Interviewer: The target is a bacterial acyl carrier protein: MTTKEEIFDLIKNKIVEVLPFLNSTLISPESSLRDFGANSIDRMEILLETMEALNAKVPMTEFGKITNIQGIVDLLYQKLHAG

The starting antibody Fv is: VH: EVQLQQSGAELVKPGASVKLSCTASGFDILGFAIHWVKQRPEQGLEWIGRISAVIGETKYDPKFQGKATITADTSSNTAYLQLSSLTSEDTAVYYCARGEDMDYWGQGTTLTVSS VL: DIVLTQSQKFMSTSVGDRVSVTCKASQNIGFDLAWYQQKPGQSPKALIYSADTRFSGVPDRFTGSGSGTDFTLTISNVQSEDLAEYFCQQDDDDYSTFGGGTKLEIK

Predicted starting complex, target first:
């Protein structure tokens, strides 16, 4: 069972892969991807790579109201554990 | 506890420059954008710009191009707003705010430009 | 360049009433709209993000609604402490803008 902490660690890794100057210790759940200067293409790439690594398929429209990384974690956790 | 502590009130003459500060505690400014917002007496809020210190990127409203310079000093966890060629139109309260959501605001710094 | 218009500059209401503050965007911004409250002599305080989601600690009498170009902040059961100016705000990758503000007076 993938935990929220494991999803968060994975997202951090994907953020640093797309934004290579970013130190992962600066990434908190309360930060947004925009806070780091990620444009819409960067944000899409981070989400798609994270979903690929989780073997998850979530429509991009479901991320539309999410403003911070904790929201991304919560949505992915919910989708991975949906019965 | 997340806080943004802004520098004290400034009284300056027209034509001068001023540098206002916004010191973060409870978080690292490298992890969030820092916005600056102007509010003239009895008027609304005007977004000046923001800094994403981790990538060294600043964005400004076109109205503030050439007027405002936003910088950060990561060693002191402080963002700065420098205003140049001051006029009476620059008399206002200036706020800093954290992150995309602007969920935490500083207490504001009153700048008065008077001859 | 996105313009946010709050057509009502002043509104007057009474304790216990229901009041709605409107904000119109010059183009479709989806749900990317926030609401802020500024009480006299204070810094702005965040109320609503993503058009309809309350920040933690915001009373549930504050409700955001709308999408696209037309947005509303509704205050149910108005309290005397709701005396404030209310601003809508949008943020995109490049710029942020605020609406002109709506001052709510309590009779």

Designer: Every structure and outcome here is a prediction, and none comes from a binding measurement.

Interviewer: With each chain numbered sequentially, H: and L: marking the antibody's heavy and light chains and target residues unprefixed, what do H:S52N and L:D92N do?

Designer: H:S52, in CDR-H2, hydrogen-bonds to the D35 backbone, and L:D92, in CDR-L3, grazes R34. The design is predicted to bind better and becomes the running best. H:N52 bonds to the backbones of both R34 and D35, while L:N92 still only grazes R34. The amide's longer reach may explain the gain, though neither mutation appears alone.

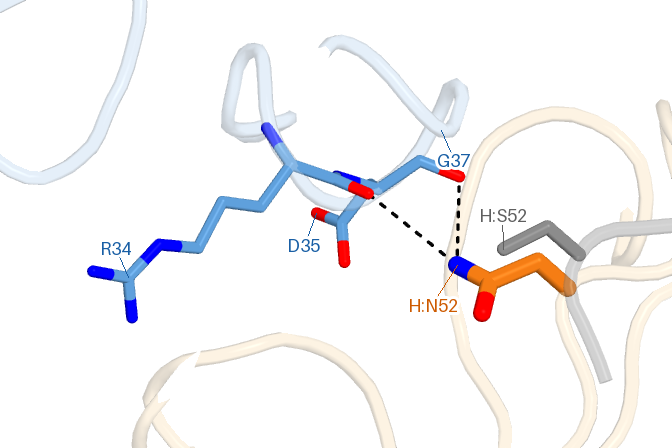
H:S52N near R34, D35 and G37, with the old side chain gray, the new one orange and target residues blue. Each close-up shows one of several predicted models, with close polar atoms joined by dashes; the text goes by what most predictions agree on, which may be fewer bonds.

Interviewer: What about H:F32L and H:A33S in CDR-H1?

Designer: H:F32 rests against E30, S31 and D35, and the H:A33 backbone bonds to D35. This pair is far inferior by the score. H:S33 adds a hydrogen bond to D35, but H:L32 and H:N52 lose their contacts with that residue, probably a poor exchange.

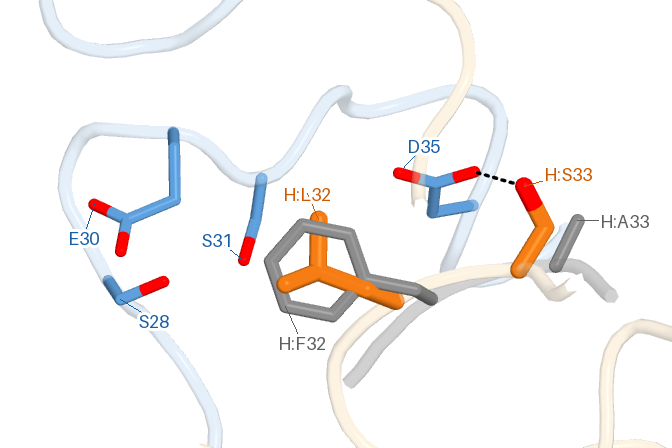
H:F32L and H:A33S beside S28, E30, S31 and D35.

Interviewer: And H:L30F, H:E100G and L:F31Y?

Designer: H:L30 touches L26, and L:F31 touches K65. H:E100, in CDR-H3, hydrogen-bonds to S32, forms a salt bridge with R34 and bonds to D35 through its backbone. The design underperforms badly in silico. Both new rings keep their partners, but glycine retains only the backbone bond, and H:D101 releases T67. Removing the glutamate side chain plausibly costs most.

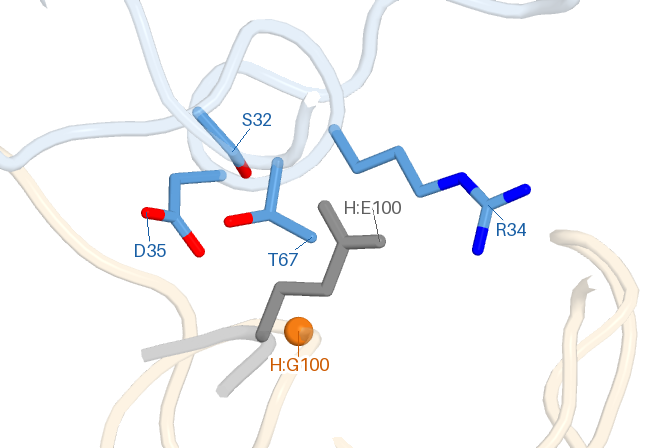
H:E100G with S32, R34, D35 and T67.

Interviewer: How do H:L30V, H:G31D and H:R98W fare?

Designer: H:L30 lies against L26, the H:G31 backbone bonds to S31, and H:R98 brushes E30. By the model, this design is much less likely to bind. It has no reliable placement, so I can only suspect that adding an acid and removing a base near E30 and D35 is unfavorable.

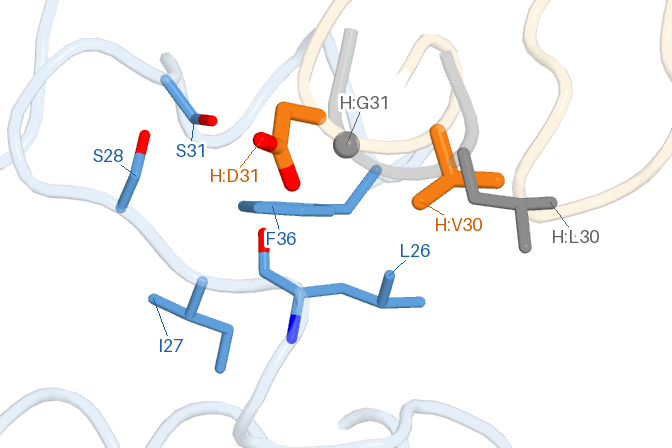
H:G31D and H:L30V laid onto the earlier design's pose, near L26, I27, S28, S31 and F36.

Interviewer: What happens with H:I55Y and L:F31W?

Designer: H:I55 meets F21, and L:F31 meets K65. The design is predicted to bind worse. Both contacts survive, and L:W31 even bonds to the G64 backbone, so the contacts don't explain the decline.

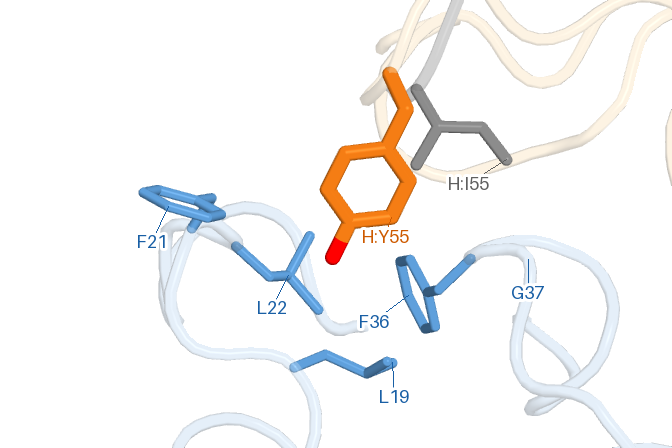
H:I55Y among L19, F21, L22, F36 and G37.

Interviewer: Next, H:I55T, H:R98K and L:D52S?

Designer: H:I55 sits against F21, H:R98 skims E30, and L:D52, in CDR-L2, forms a salt bridge with K65. The result is far inferior by the score. H:T55 stays on F21, H:K98 has no lasting contact, and L:S52 offers K65 just a neutral hydrogen bond. Losing the charge pair may contribute.

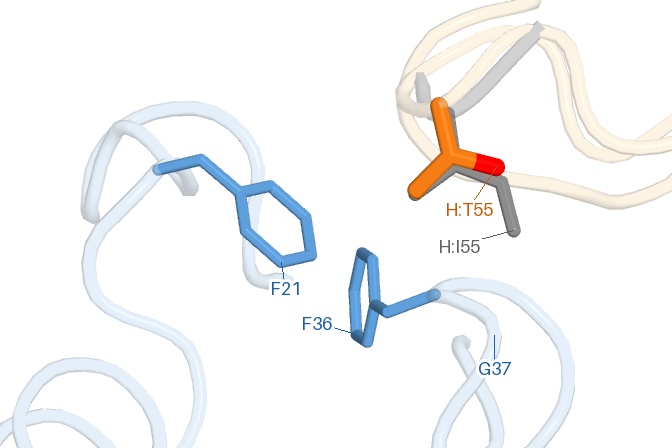
H:I55T alongside F21, F36 and G37.

Interviewer: What of H:D28W, L:F31Q and L:D93E?

Designer: H:D28 touches L26, L:F31 touches K65, and L:D93 makes salt bridges with R34 and R43. Predicted binding is much worse. Tryptophan finds no stable partner, and glutamine scarcely reaches K65. L:E93 keeps the R43 bridge, while the R34 bridge passes to L:D91, suggesting that even a slightly longer acid disturbs this arrangement.

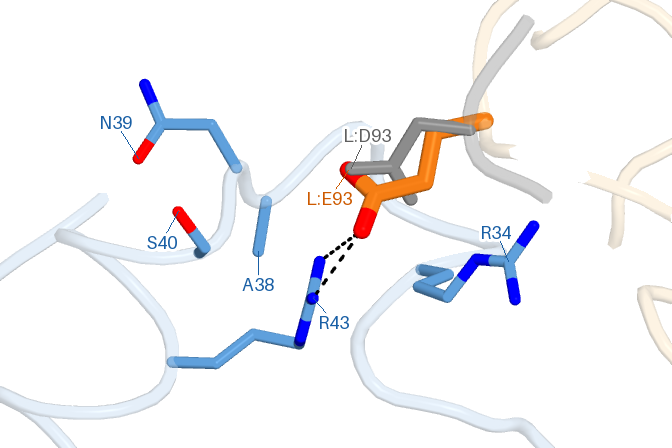
L:D93E with R34, A38, N39, S40 and R43.

Interviewer: And H:L30K with H:F32L?

Designer: The old leucine contacts L26, and the phenylalanine covers E30, S31 and D35. In silico, the pair underperforms by a wide margin. The model cannot settle on a binding arrangement; a charge beside the nonpolar L26 could be one cause.

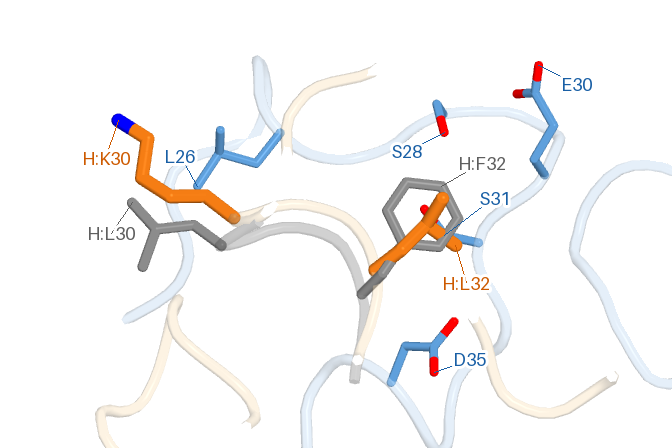
H:F32L and H:L30K near L26, S28, E30, S31 and D35.

Interviewer: How about H:D28N, L:F31S and L:S50I?

Designer: H:D28 rests on L26. L:F31 and L:S50 both touch K65, the serine also bonding to its backbone. The model finds binding far less likely. H:N28 keeps its contact, but L:S31 loses K65, and L:I50 touches it without the bond. I suspect the lysine's long hydrocarbon stem misses the ring.

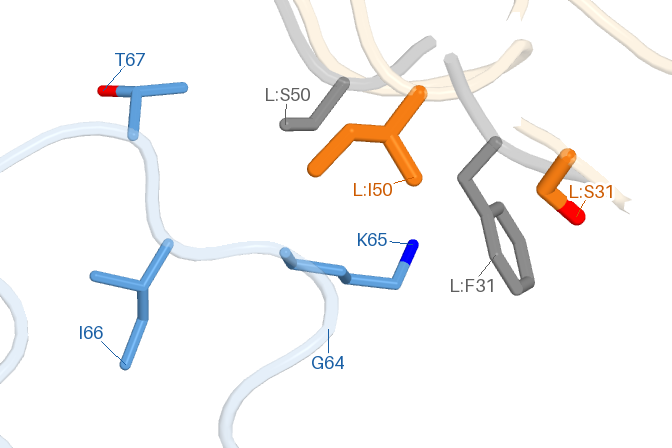
L:S50I and L:F31S beside G64, K65, I66 and T67.

Interviewer: What comes of H:G31A, H:E100P and L:S50A?

Designer: H:G31 bonds to S31, H:E100 engages S32, R34 and D35, and L:S50 bonds to the K65 backbone. This design is inferior by the score. The alanines lie against L26 and K65 without those bonds. Proline touches S32 and T67 and makes a backbone bond to R34, but H:N52 loses its own bond there. The lost polar contacts probably outweigh the new packing.

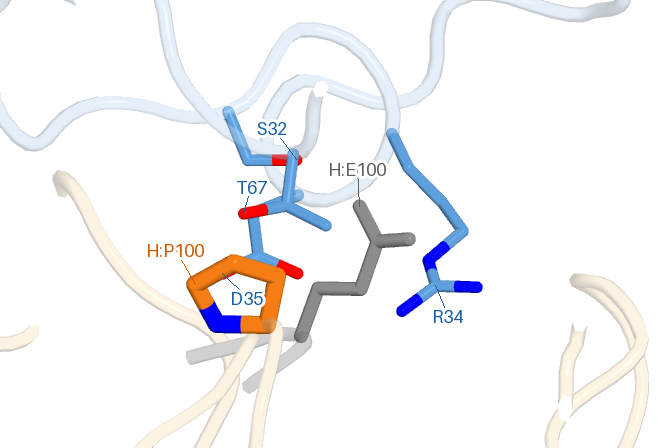
H:E100P among S32, R34, D35 and T67.

Interviewer: And H:R98V plus L:D52E?

Designer: H:R98 is in light contact with E30, and L:D52 pairs with K65. The design is predicted to bind far worse, and its position on the target is uncertain. The acid keeps its charge, so either its length matters or the arginine does, perhaps by supporting CDR-H3.

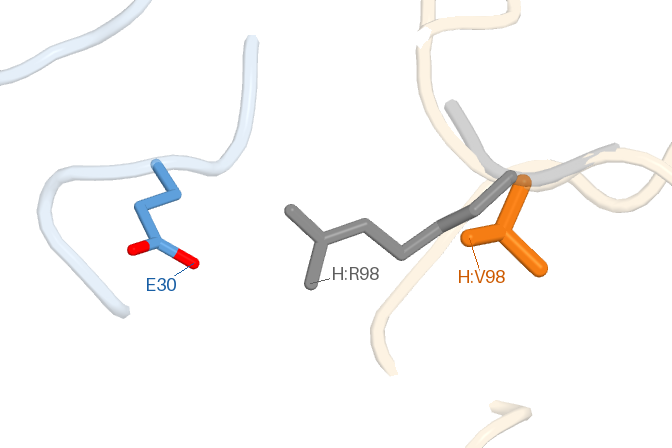
H:R98V laid onto the earlier design's pose, with E30.

Interviewer: What do H:D28Y, H:R98K and L:D93F do?

Designer: The originals touch L26, graze E30, and bridge to R34 and R43, respectively. The design underperforms heavily in silico. No dependable complex emerges, but phenylalanine cannot form salt bridges with the target's arginines, making it a reasonable suspect.

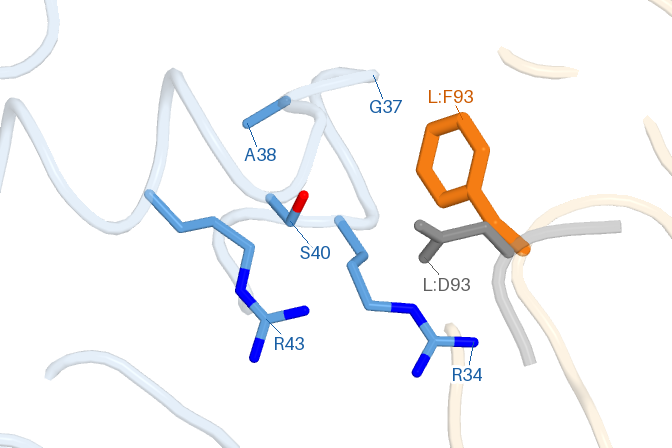
L:D93F near R34, G37, A38, S40 and R43.

Interviewer: What about H:F32K, H:I55A and H:E57Q?

Designer: H:F32 lies over E30, S31 and D35, H:I55 touches F21, and H:E57 has no consistent partner. This design is more likely to bind, by the model, and takes over as the running best. H:K32 forms a salt bridge with D35, H:A55 still meets F21, and H:Q57 bonds to the G37 backbone. These additions apparently outweigh the lost bonds from H:G31 to S31 and H:D101 to T67, though the credit cannot be divided.

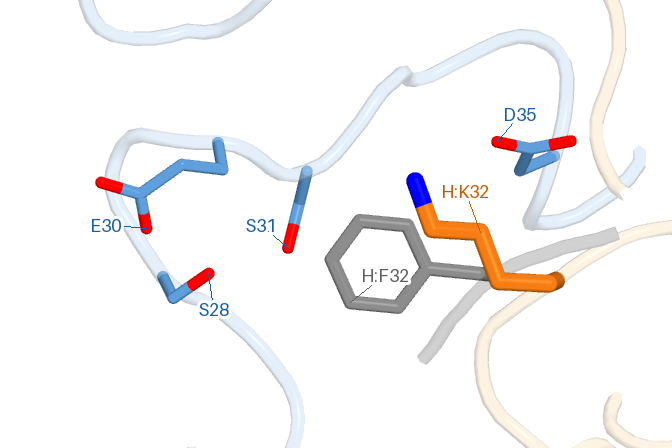
H:F32K with S28, E30, S31 and D35.

Interviewer: From there, how do H:D28N, H:G31T and L:F31Y fare?

Designer: H:D28 now only brushes L26, H:G31 skims D35 and F36, and L:F31 lies against K65. The combination is superior by the score, so it is the new running best. H:N28 and L:Y31 keep the same contacts, while H:T31 settles against L26. That added packing may help, but the other mutations also appeared in poorer designs, and none is tested alone.

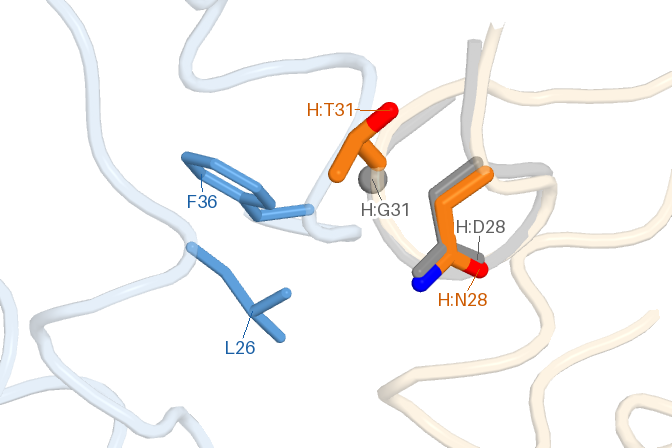
H:G31T and H:D28N beside L26 and F36.

Interviewer: And H:L30A, L:Y49V and L:D91F?

Designer: H:L30 grazes L26 and F36, the framework residue L:Y49 rests on T67, and the L:D91 backbone bonds to R34. The prediction is for much worse binding. The smaller side chains keep their partners, while L:F91 touches R34 without the bond. H:E100 regains a salt bridge with R34, yet replacing an acid with a ring beside that arginine may cost more.

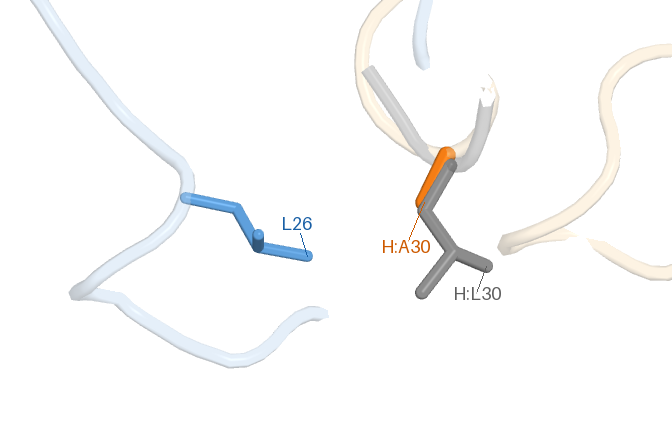
H:L30A next to L26.

Interviewer: What happens with H:V54I and L:Y31L?

Designer: H:V54 nestles against F21, L22 and F36, and L:Y31 against K65. By the score, this design is greatly inferior. Isoleucine trades F21 for L26, and leucine hardly reaches K65. Both mutations stay hydrophobic, so shape probably matters as well as chemistry.

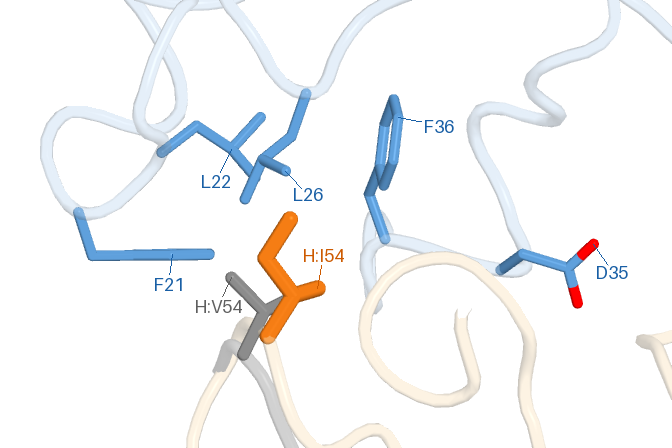
H:V54I among F21, L22, L26, D35 and F36.

Interviewer: How about H:N28H, H:G99S and L:D52L?

Designer: H:N28 and H:G99 lightly touch L26 and D35, respectively, and L:D52 bridges to K65. The model makes this design much less likely to bind. Histidine has no persistent contact, serine gains a hydrogen bond to D35, and leucine merely leans on K65. The missing salt bridge is again a plausible cost.

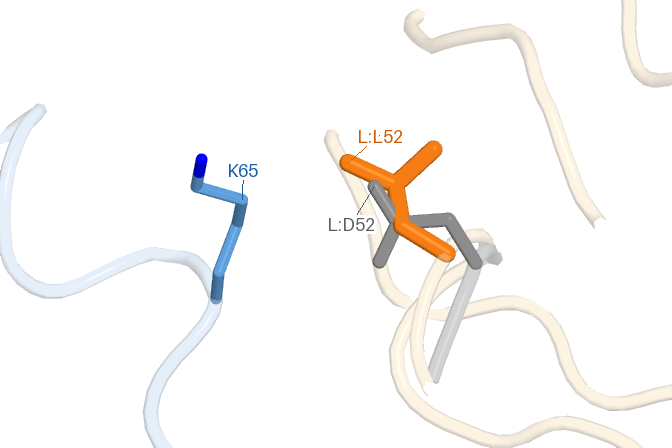
L:D52L facing K65.

Interviewer: And H:L30W with H:T31F?

Designer: H:L30 skims L26 and F36, and H:T31 sits on L26. The pair severely underperforms in silico. The model gives no trustworthy pose; such large neighboring rings may simply not fit.

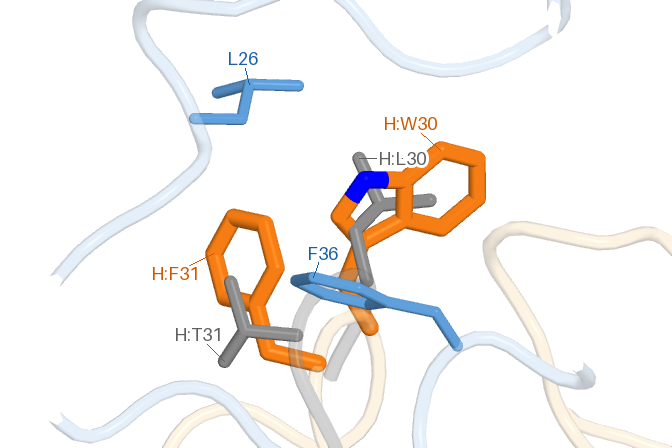
H:T31F and H:L30W near L26 and F36.

Interviewer: Which design is best overall?

Designer: The one carrying H:D28N, H:G31T, H:F32K, H:S52N, H:I55A, H:E57Q, L:F31Y and L:D92N. It is predicted to bind far better than the start, with a confidently modelled interface. Its sequence is: VH: EVQLQQSGAELVKPGASVKLSCTASGFNILTKAIHWVKQRPEQGLEWIGRINAVAGQTKYDPKFQGKATITADTSSNTAYLQLSSLTSEDTAVYYCARGEDMDYWGQGTTLTVSS VL: DIVLTQSQKFMSTSVGDRVSVTCKASQNIGYDLAWYQQKPGQSPKALIYSADTRFSGVPDRFTGSGSGTDFTLTISNVQSEDLAEYFCQQDNDDYSTFGGGTKLEIK

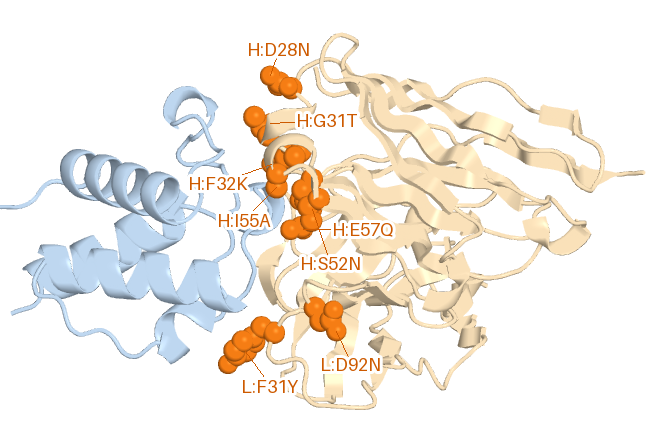
The whole final complex, with the target pale blue, the binder pale orange and side chains that differ from the start as orange spheres.

Interviewer: So what does this target want from a binder?

Designer: The predictions favor complementary charges: aspartates at L:32 and L:93 for R34, with L:93 also reaching R43, an aspartate at L:52 for K65, and a lysine at H:32 for D35. Amides at H:52 and H:57 suit the exposed backbone of R34, D35 and G37. H:E100 lies against R34 and D35, while H:A33 and L:D91 contribute backbone bonds.

They also favor compact side chains on the hydrophobic patch: valine at H:54 against F21, L22 and F36, alanine at H:55 against F21, and threonine at H:31 against L26. Tyrosines at L:31 and L:49 cover K65 and T67.

The modelled outcomes argue against removing or lengthening the aspartates at L:52 and L:93, losing the ring at L:31, or placing large rings at H:28, H:30 or H:31. Every design replacing H:L30 or H:R98 also scores much worse, despite their limited contacts in the best design. Since mutations always come in groups, these preferences remain inferences.